Shaping a minibinder against a Mimiviridae phosphomannomutase

The starting design is a small binder of three helices, set against a phosphomannomutase from Mimiviridae. Nothing here has been tested at the bench: the structures, like the effects on binding, are a model's predictions.

Target sequence: MTIILFDVDGTLTESGKVLDKKMIDIIIKLYYMGYILGVVGGGTYKKIKKQLRIVLHYFKYIFAESGSVIYVDLRKVKQKNILKNCNKKVLNKLIKKSLYYISKMPIKYSGNQIDLRHGMIYVSCPGIQATNKIRNYFIKKDIKLNLRNNLIINLKKYDKDDEFNINIGGSVGISIQPKGWSKLDAMYYFQELKIEDEIYYFGDKYEPTGNDYPIINYLGDKGIKVNNYLETIDKLVDIFKL

Starting design: MTKAERKYKRDLKELLKQHKALYKRKKREGASEYTLTEIRMLIPFIKGHLRMGDFTERAVFHFREMLAELS

The binder meets the target with its second and third helices and the loop between them. From the second helix, Leu42 and Phe45 lie against a hydrophobic patch formed by the target's Ile28 and Ile54, while His49 hydrogen-bonds to the target's His57 and Tyr58. The binder's Met52 and Asp54 sit by the target's Tyr31 and Tyr32. The third helix gathers Arg58, Ala59, His62 and Phe63 around the target's His57, and forms salt bridges to the target's Lys49, Asp73 and Arg75. Each variant changes the binder and is compared with the working design, the best one up to that point.

Would Ala59Val be a gain or a loss for binding to the target? A large predicted loss. In the third helix, valine touches the target's His57 just as alanine does. The binder's hydrogen bond to the target's Tyr32 passes from Asp54 to His49, which hardly explains so large a drop. Valine branches close to the backbone, and may fit poorly in a helix at such close quarters. Ala59 stays.

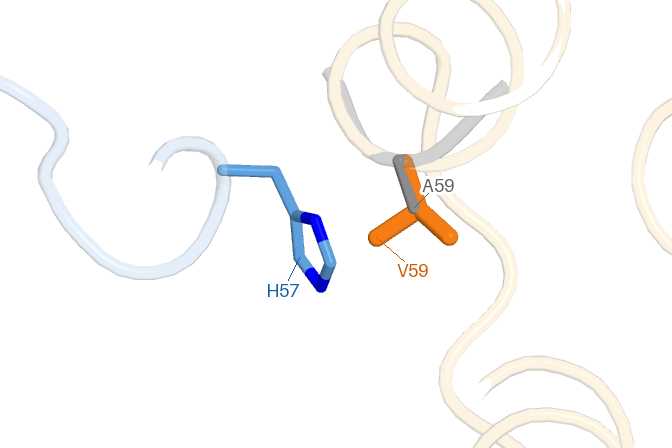
Ala59Val beside the target's His57, with the old side chain gray, the new one orange and target residues blue, as in the other close-ups. Throughout, dashed lines are the polar contacts of just the one model drawn; the text follows the consensus of the predictions, so the two can differ.

Does the variant with Phe45Asn and Glu65Asn lose affinity for the target? No, predicted affinity is about preserved. Position 45 leaves the target's Ile28 and Ile54 and hydrogen-bonds to its Tyr58 instead. The binder's Glu38 comes against the target's Arg53, while positions 65 and 69 both lose their salt bridges to its Lys49, and the binder's Asp54 loses its bond to Tyr32. The new contacts may offset the lost ones. With no advantage, neither change is kept.

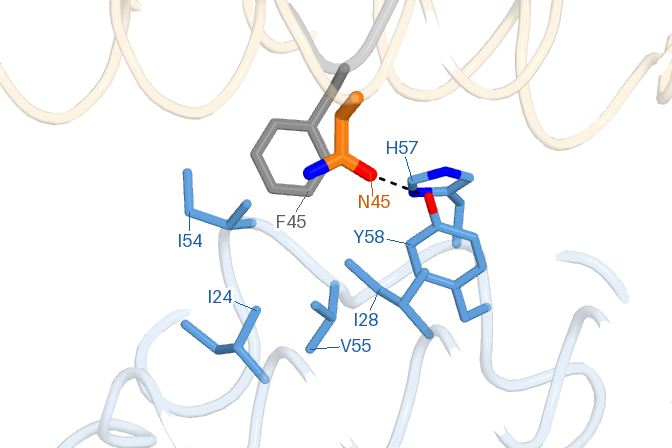
Phe45Asn among the target's Ile28, Ile54 and Tyr58.

How would you characterise the effect of His49Tyr with Arg58Ile? Very unfavourable: predicted binding suffers badly, and the model cannot place the binder reliably. Tyrosine is bulkier than the histidine that bonds to the target's His57 and Tyr58. Isoleucine can make neither Arg58's salt bridge to the target's Asp73 nor its side-chain bond to the backbone of His57. Either change could be responsible, and both are dropped.

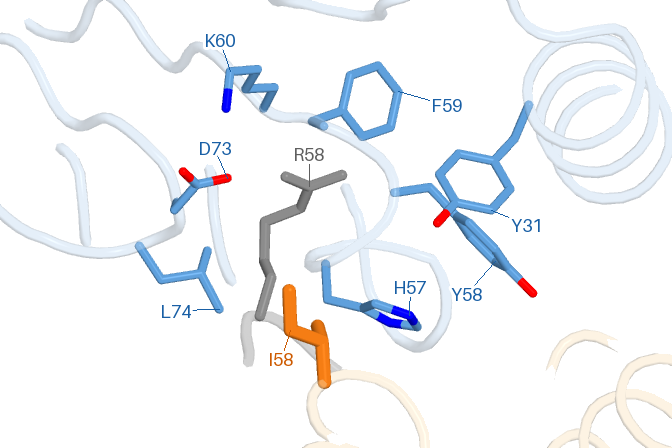
Arg58Ile with the target's His57, Lys60, Asp73 and Leu74.

So if I introduce Phe45Trp, does binding go down? Yes, it is predicted to drop sharply. Tryptophan rests on the same target residues as phenylalanine, Ile28 and Ile54, and the binder's His49 even adds contact with the target's His57, so the contacts do not explain the result. Since the smaller asparagine was tolerated in a paired change, the double ring may simply be too bulky here. Phe45 remains.

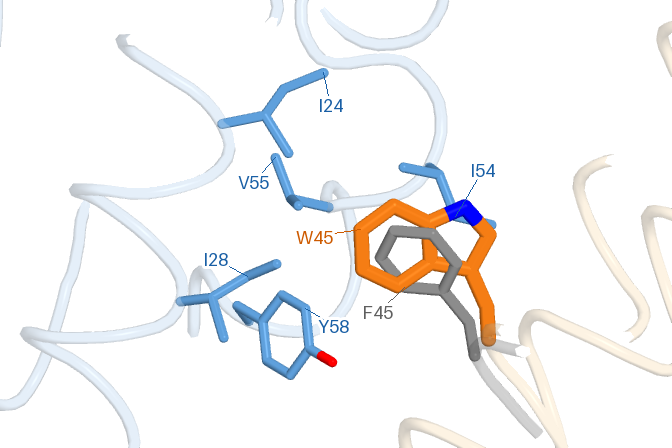
Phe45Trp by the target's Ile24, Ile28, Ile54 and Val55.

How does the Glu38Gln variant fare against the working design? About equally, by prediction. This second-helix position lies near the target's Arg53, but neither glutamate nor glutamine makes a lasting contact at this stage. Removing the charge while keeping the shape seems to matter little, and Glu38 is retained.

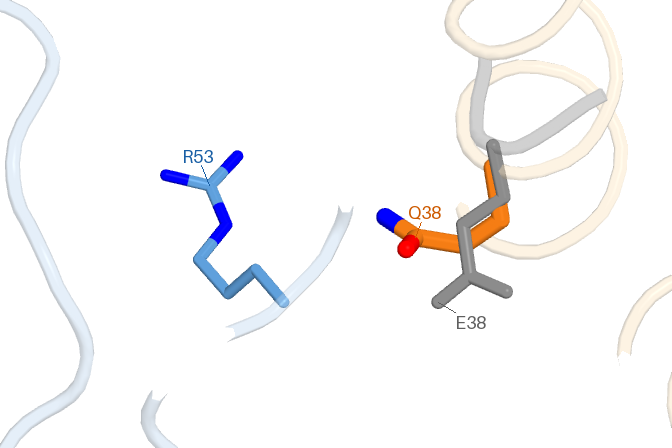
Glu38Gln near the target's Arg53.

Hypothetically, would Asp54Phe make this binder worse or better? Far worse in the prediction, with no dependable arrangement of the complex. The binder's Asp54, in the loop, nestles against the target's Tyr31 and Tyr32 and hydrogen-bonds to both. A phenyl ring might seem a natural neighbour for tyrosines, but it cannot make those bonds and needs more room. The aspartate, which may also help shape the loop, stays.

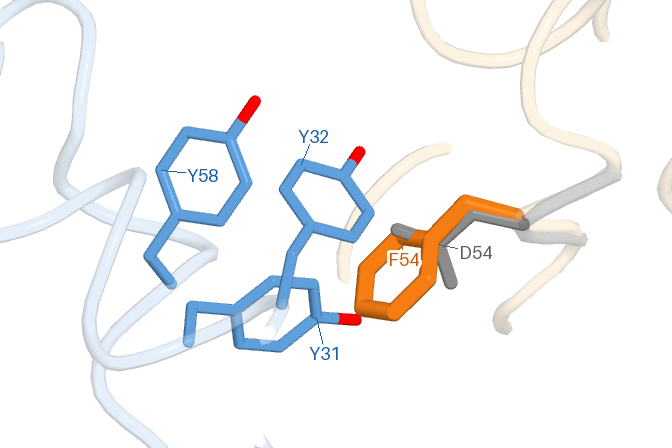
Asp54Phe, laid onto the earlier design's pose, with the target's Tyr31, Tyr32 and Tyr58.

Would Met52Gly be a gain or a loss? A heavy loss of predicted binding. Methionine, late in the second helix, lies against the target's Tyr32, and glycine has no side chain to replace that contact. The loss probably reflects the uncovered ring, perhaps along with the flexibility glycine brings to a helix. The change is discarded.

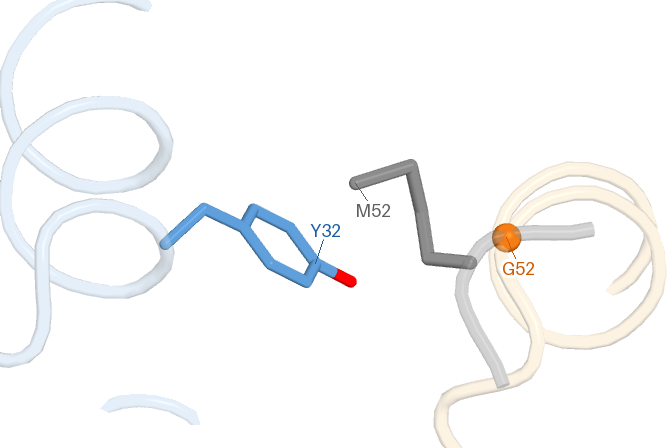
Met52Gly next to the target's Tyr32.

Does the variant with Glu57Arg and Phe63Val lose affinity? Yes, a great deal of predicted affinity is lost, and the binder's position becomes uncertain. The binder's Glu57 forms a salt bridge with the target's Arg75, so arginine sets like charges face to face. Valine also removes the ring that touches the target's His57. The two effects cannot be separated, and neither change is kept.

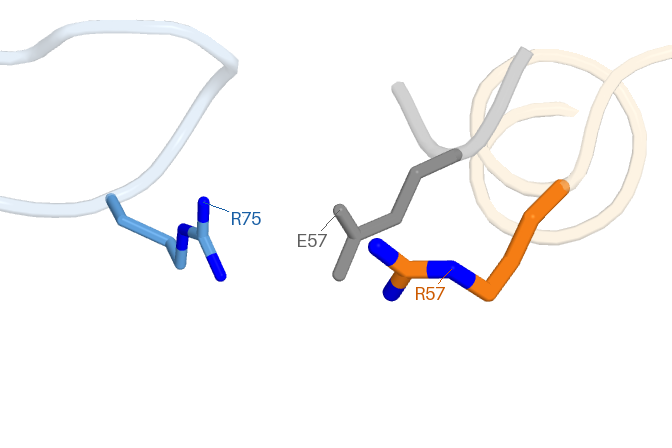
Glu57Arg opposite the target's Arg75.

What is the effect of Glu57Phe together with His62Gly? Strongly unfavourable: predicted binding suffers, and no convincing complex emerges. Phenylalanine has no charge to offer the target's Arg75. Glycine removes a central side chain, since the binder's His62 touches the target's Ile54, Leu56 and Leu74 and hydrogen-bonds to its His57. Either loss could plausibly unseat the third helix, and the working design is unchanged.

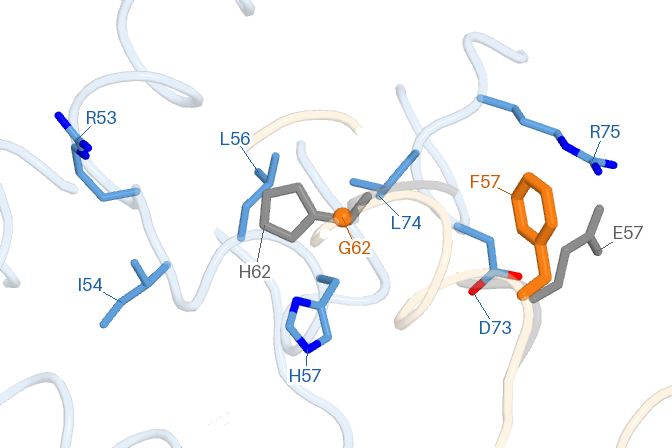
His62Gly and Glu57Phe with the target's Ile54, Leu56, His57, Leu74 and Arg75.

So if I introduce Glu57Lys and Ala59Gln, does binding go down? Yes, it falls steeply in the prediction, again without a trustworthy placement. Lysine brings positive charge toward the target's Arg75, and glutamine puts a longer side chain by its His57. Every variant that replaces the binder's Glu57 has fared badly, which points toward that salt bridge, though each carries a second change. Both changes are set aside.

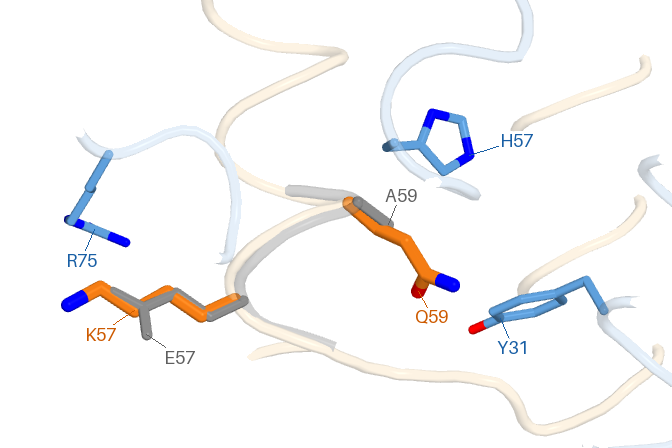
Ala59Gln and Glu57Lys, laid onto the earlier design's pose, with the target's Tyr31, His57 and Arg75.

How does the His62Gln variant compare with the working design? It is predicted to fare worse, though not drastically. Glutamine keeps the hydrogen bond to the target's His57 and adds bonds to the backbone of its Arg53 and His57, but loses touch with its Ile54 and Leu74. The binder's Phe63 and Met66 pick up contact with Ile54. The flat histidine ring apparently fills this spot in a way that extra hydrogen bonds cannot replace, so His62 stays.

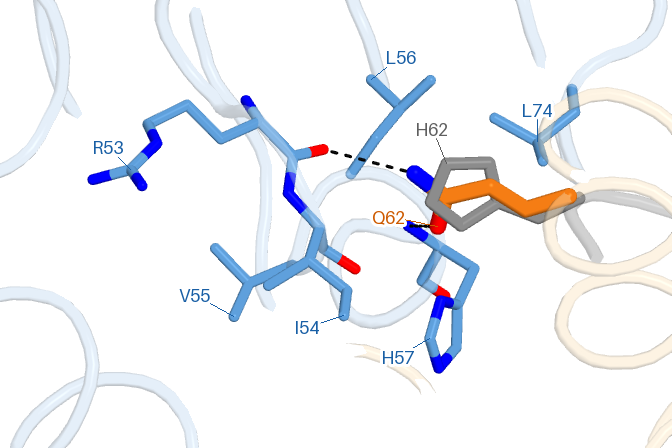
His62Gln among the target's Arg53, Ile54, Leu56, His57 and Leu74.

Hypothetically, would Arg58Lys with Phe61Tyr make the binder worse or better? Neither, as far as the model can tell. Lysine keeps the salt bridge to the target's Asp73 and the bond to the backbone of its His57, while losing contact with its Phe59 and similarly charged Lys60. Tyrosine lies on the target's Leu74 as phenylalanine does, and the binder's Met66 reaches the target's Ile54. Both changes conserve the local chemistry, which likely explains the tie. Neither is adopted.

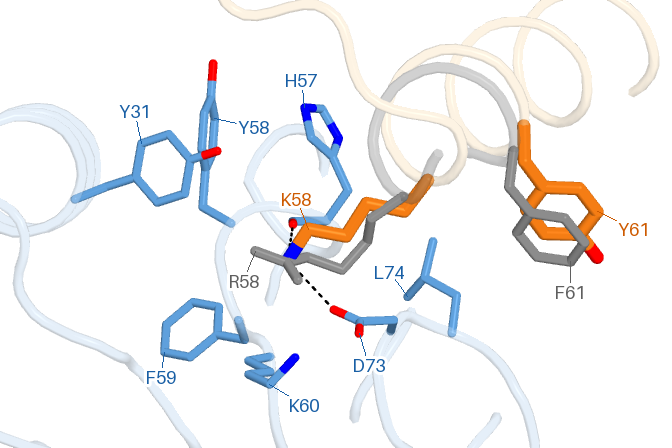
Arg58Lys and Phe61Tyr by the target's His57, Lys60, Asp73 and Leu74.

Would Glu65Ala with Glu69Gln be a gain or a loss? A large predicted loss, leaving the binding geometry in doubt. Both third-helix glutamates pair with the target's Lys49, and their replacements are neutral. Yet the earlier variant containing Glu65Asn lost both bridges and held level, so the bridges alone are an incomplete explanation. That variant still had Glu69, suggesting that some negative charge here is useful. Both glutamates remain.

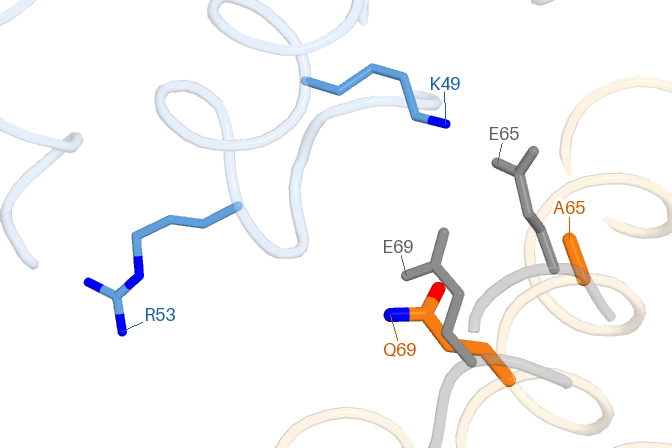
Glu69Gln and Glu65Ala with the target's Lys49 and Arg53.

Does the Gly48Gln variant lose affinity? No, it gains predicted affinity. Glycine in the second helix makes no lasting contact, whereas glutamine reaches the target's Tyr32, the ring that the binder's Met52 and Asp54 also touch. Covering more of that ring probably helps, and glutamine is also better suited to a helix. Gly48Gln enters the working design.

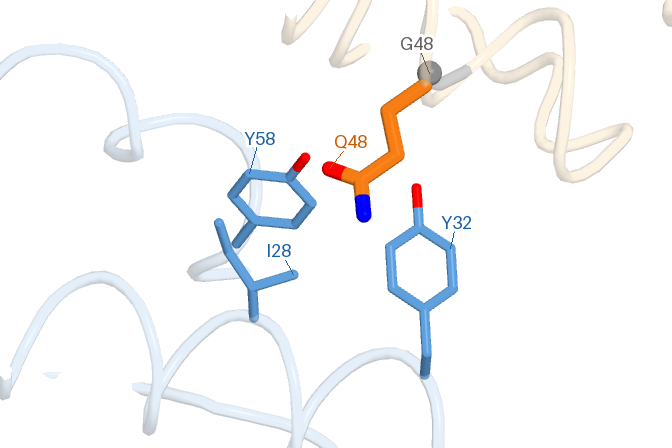
Gly48Gln near the target's Ile28, Tyr32 and Tyr58.

How would you characterise His19Tyr? Favourable: predicted binding improves. The position is in the first helix, and neither histidine nor tyrosine has any steady contact with the target, so the interface offers no explanation. An effect on the binder's own fold is possible but unproven. The change is carried forward alongside Gly48Gln.

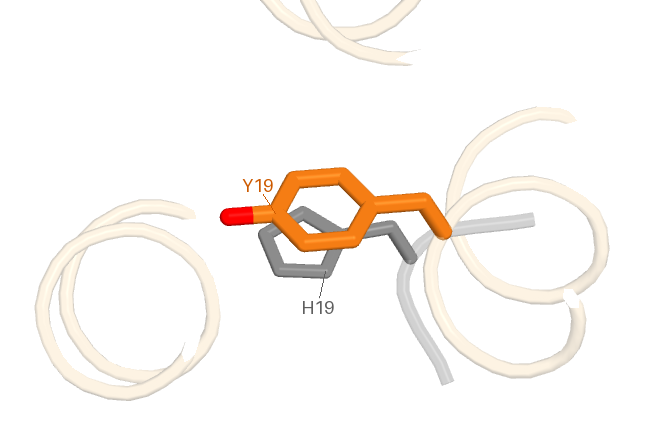
His19Tyr, with no target residue close enough to be drawn.

So if I introduce Thr37Asn and Pro44Lys, does binding go down? No, it is predicted to go up. Neither position holds on to the target before or after, but their second-helix neighbours shift. The binder's Glu38 and Met41 now meet the target's Ile54, and Phe45 reaches its Val55, while the binder's His49 no longer rests on Tyr58. Proline disrupts a helix's backbone hydrogen bonding, so removing it may let the helix settle more closely, though the pair must share the credit. Both join the working design.

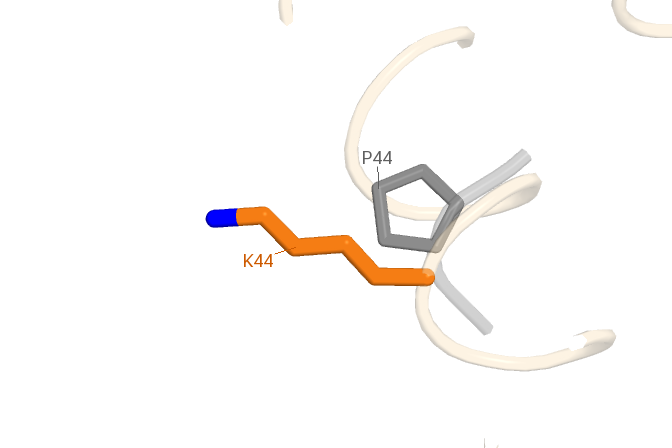
Pro44Lys, with no target residue near enough to appear.

How does Ala59Gln on its own fare against this working design? About equally, in the prediction. Glutamine still touches the target's His57 and adds a hydrogen bond to its Tyr31. The binder's Phe45 gains contact with the target's Tyr58, and His49 with its Tyr31 and Tyr32, while the binder's Asp54 loses its bond to Tyr32. This tolerance suggests that valine's trouble was shape more than size. It also casts suspicion on Glu57Lys in the earlier pair, although the background has since changed. Ala59 is kept.

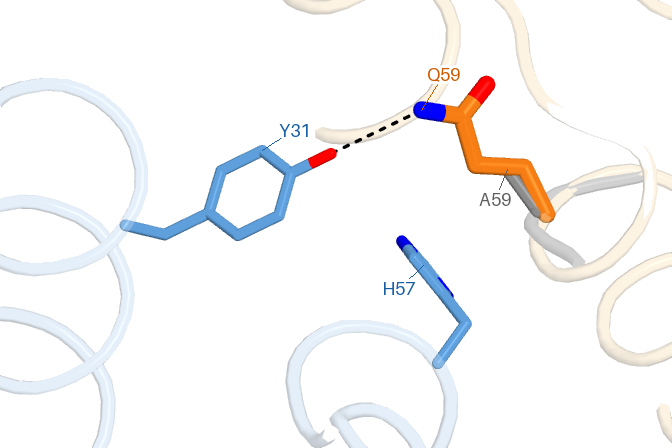
Ala59Gln beside the target's Tyr31 and His57.

The best design overall carries His19Tyr, Thr37Asn, Pro44Lys and Gly48Gln. It is predicted to bind far better than the starting design, with a confidently modelled interface in which the binder's Glu38 and Glu69 now form salt bridges with the target's Arg53.

Final design: MTKAERKYKRDLKELLKQYKALYKRKKREGASEYTLNEIRMLIKFIKQHLRMGDFTERAVFHFREMLAELS

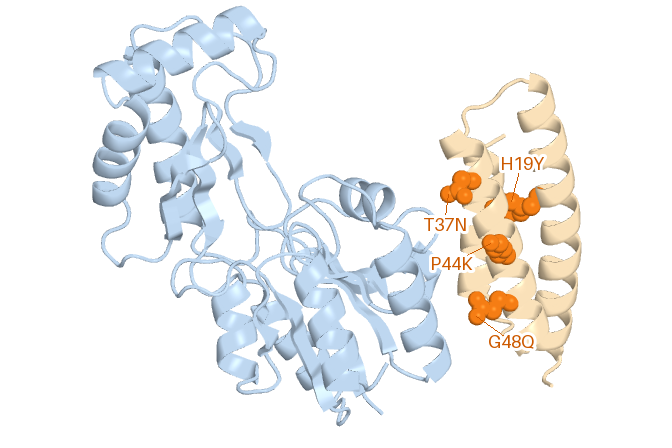
The whole final complex, with the target pale blue, the binder pale orange and the side chains that differ from the start as orange spheres.

What, then, does this target want from a binder? The predictions favor a proline-free second helix that lays Met41, Leu42 and Phe45 over the target's patch of Ile24, Ile28, Ile54 and Val55. They favor covering the target's Tyr32 with the binder's Gln48 and Met52, and keeping the small, polar Asp54 against Tyr31 and Tyr32. Around the target's His57, they favor histidine at binder position 62 and alanine or the flexible glutamine at 59. His49 and Phe63 also meet that residue, but neither was changed alone.

On the third helix, the modelled preference is for an acid at binder position 57 facing the target's Arg75, arginine or lysine at 58 facing its Asp73, an aromatic ring at 61 on its Leu74, and some negative charge at 65 and 69 toward its Lys49 and Arg53. Most of that evidence comes from paired changes. Away from the interface, tyrosine is favored at 19 for reasons that remain unclear. The predictions argue against tryptophan at binder position 45, glycine at 52, phenylalanine at 54, valine at 59, glutamine at 62 and, less directly, a positive charge at 57.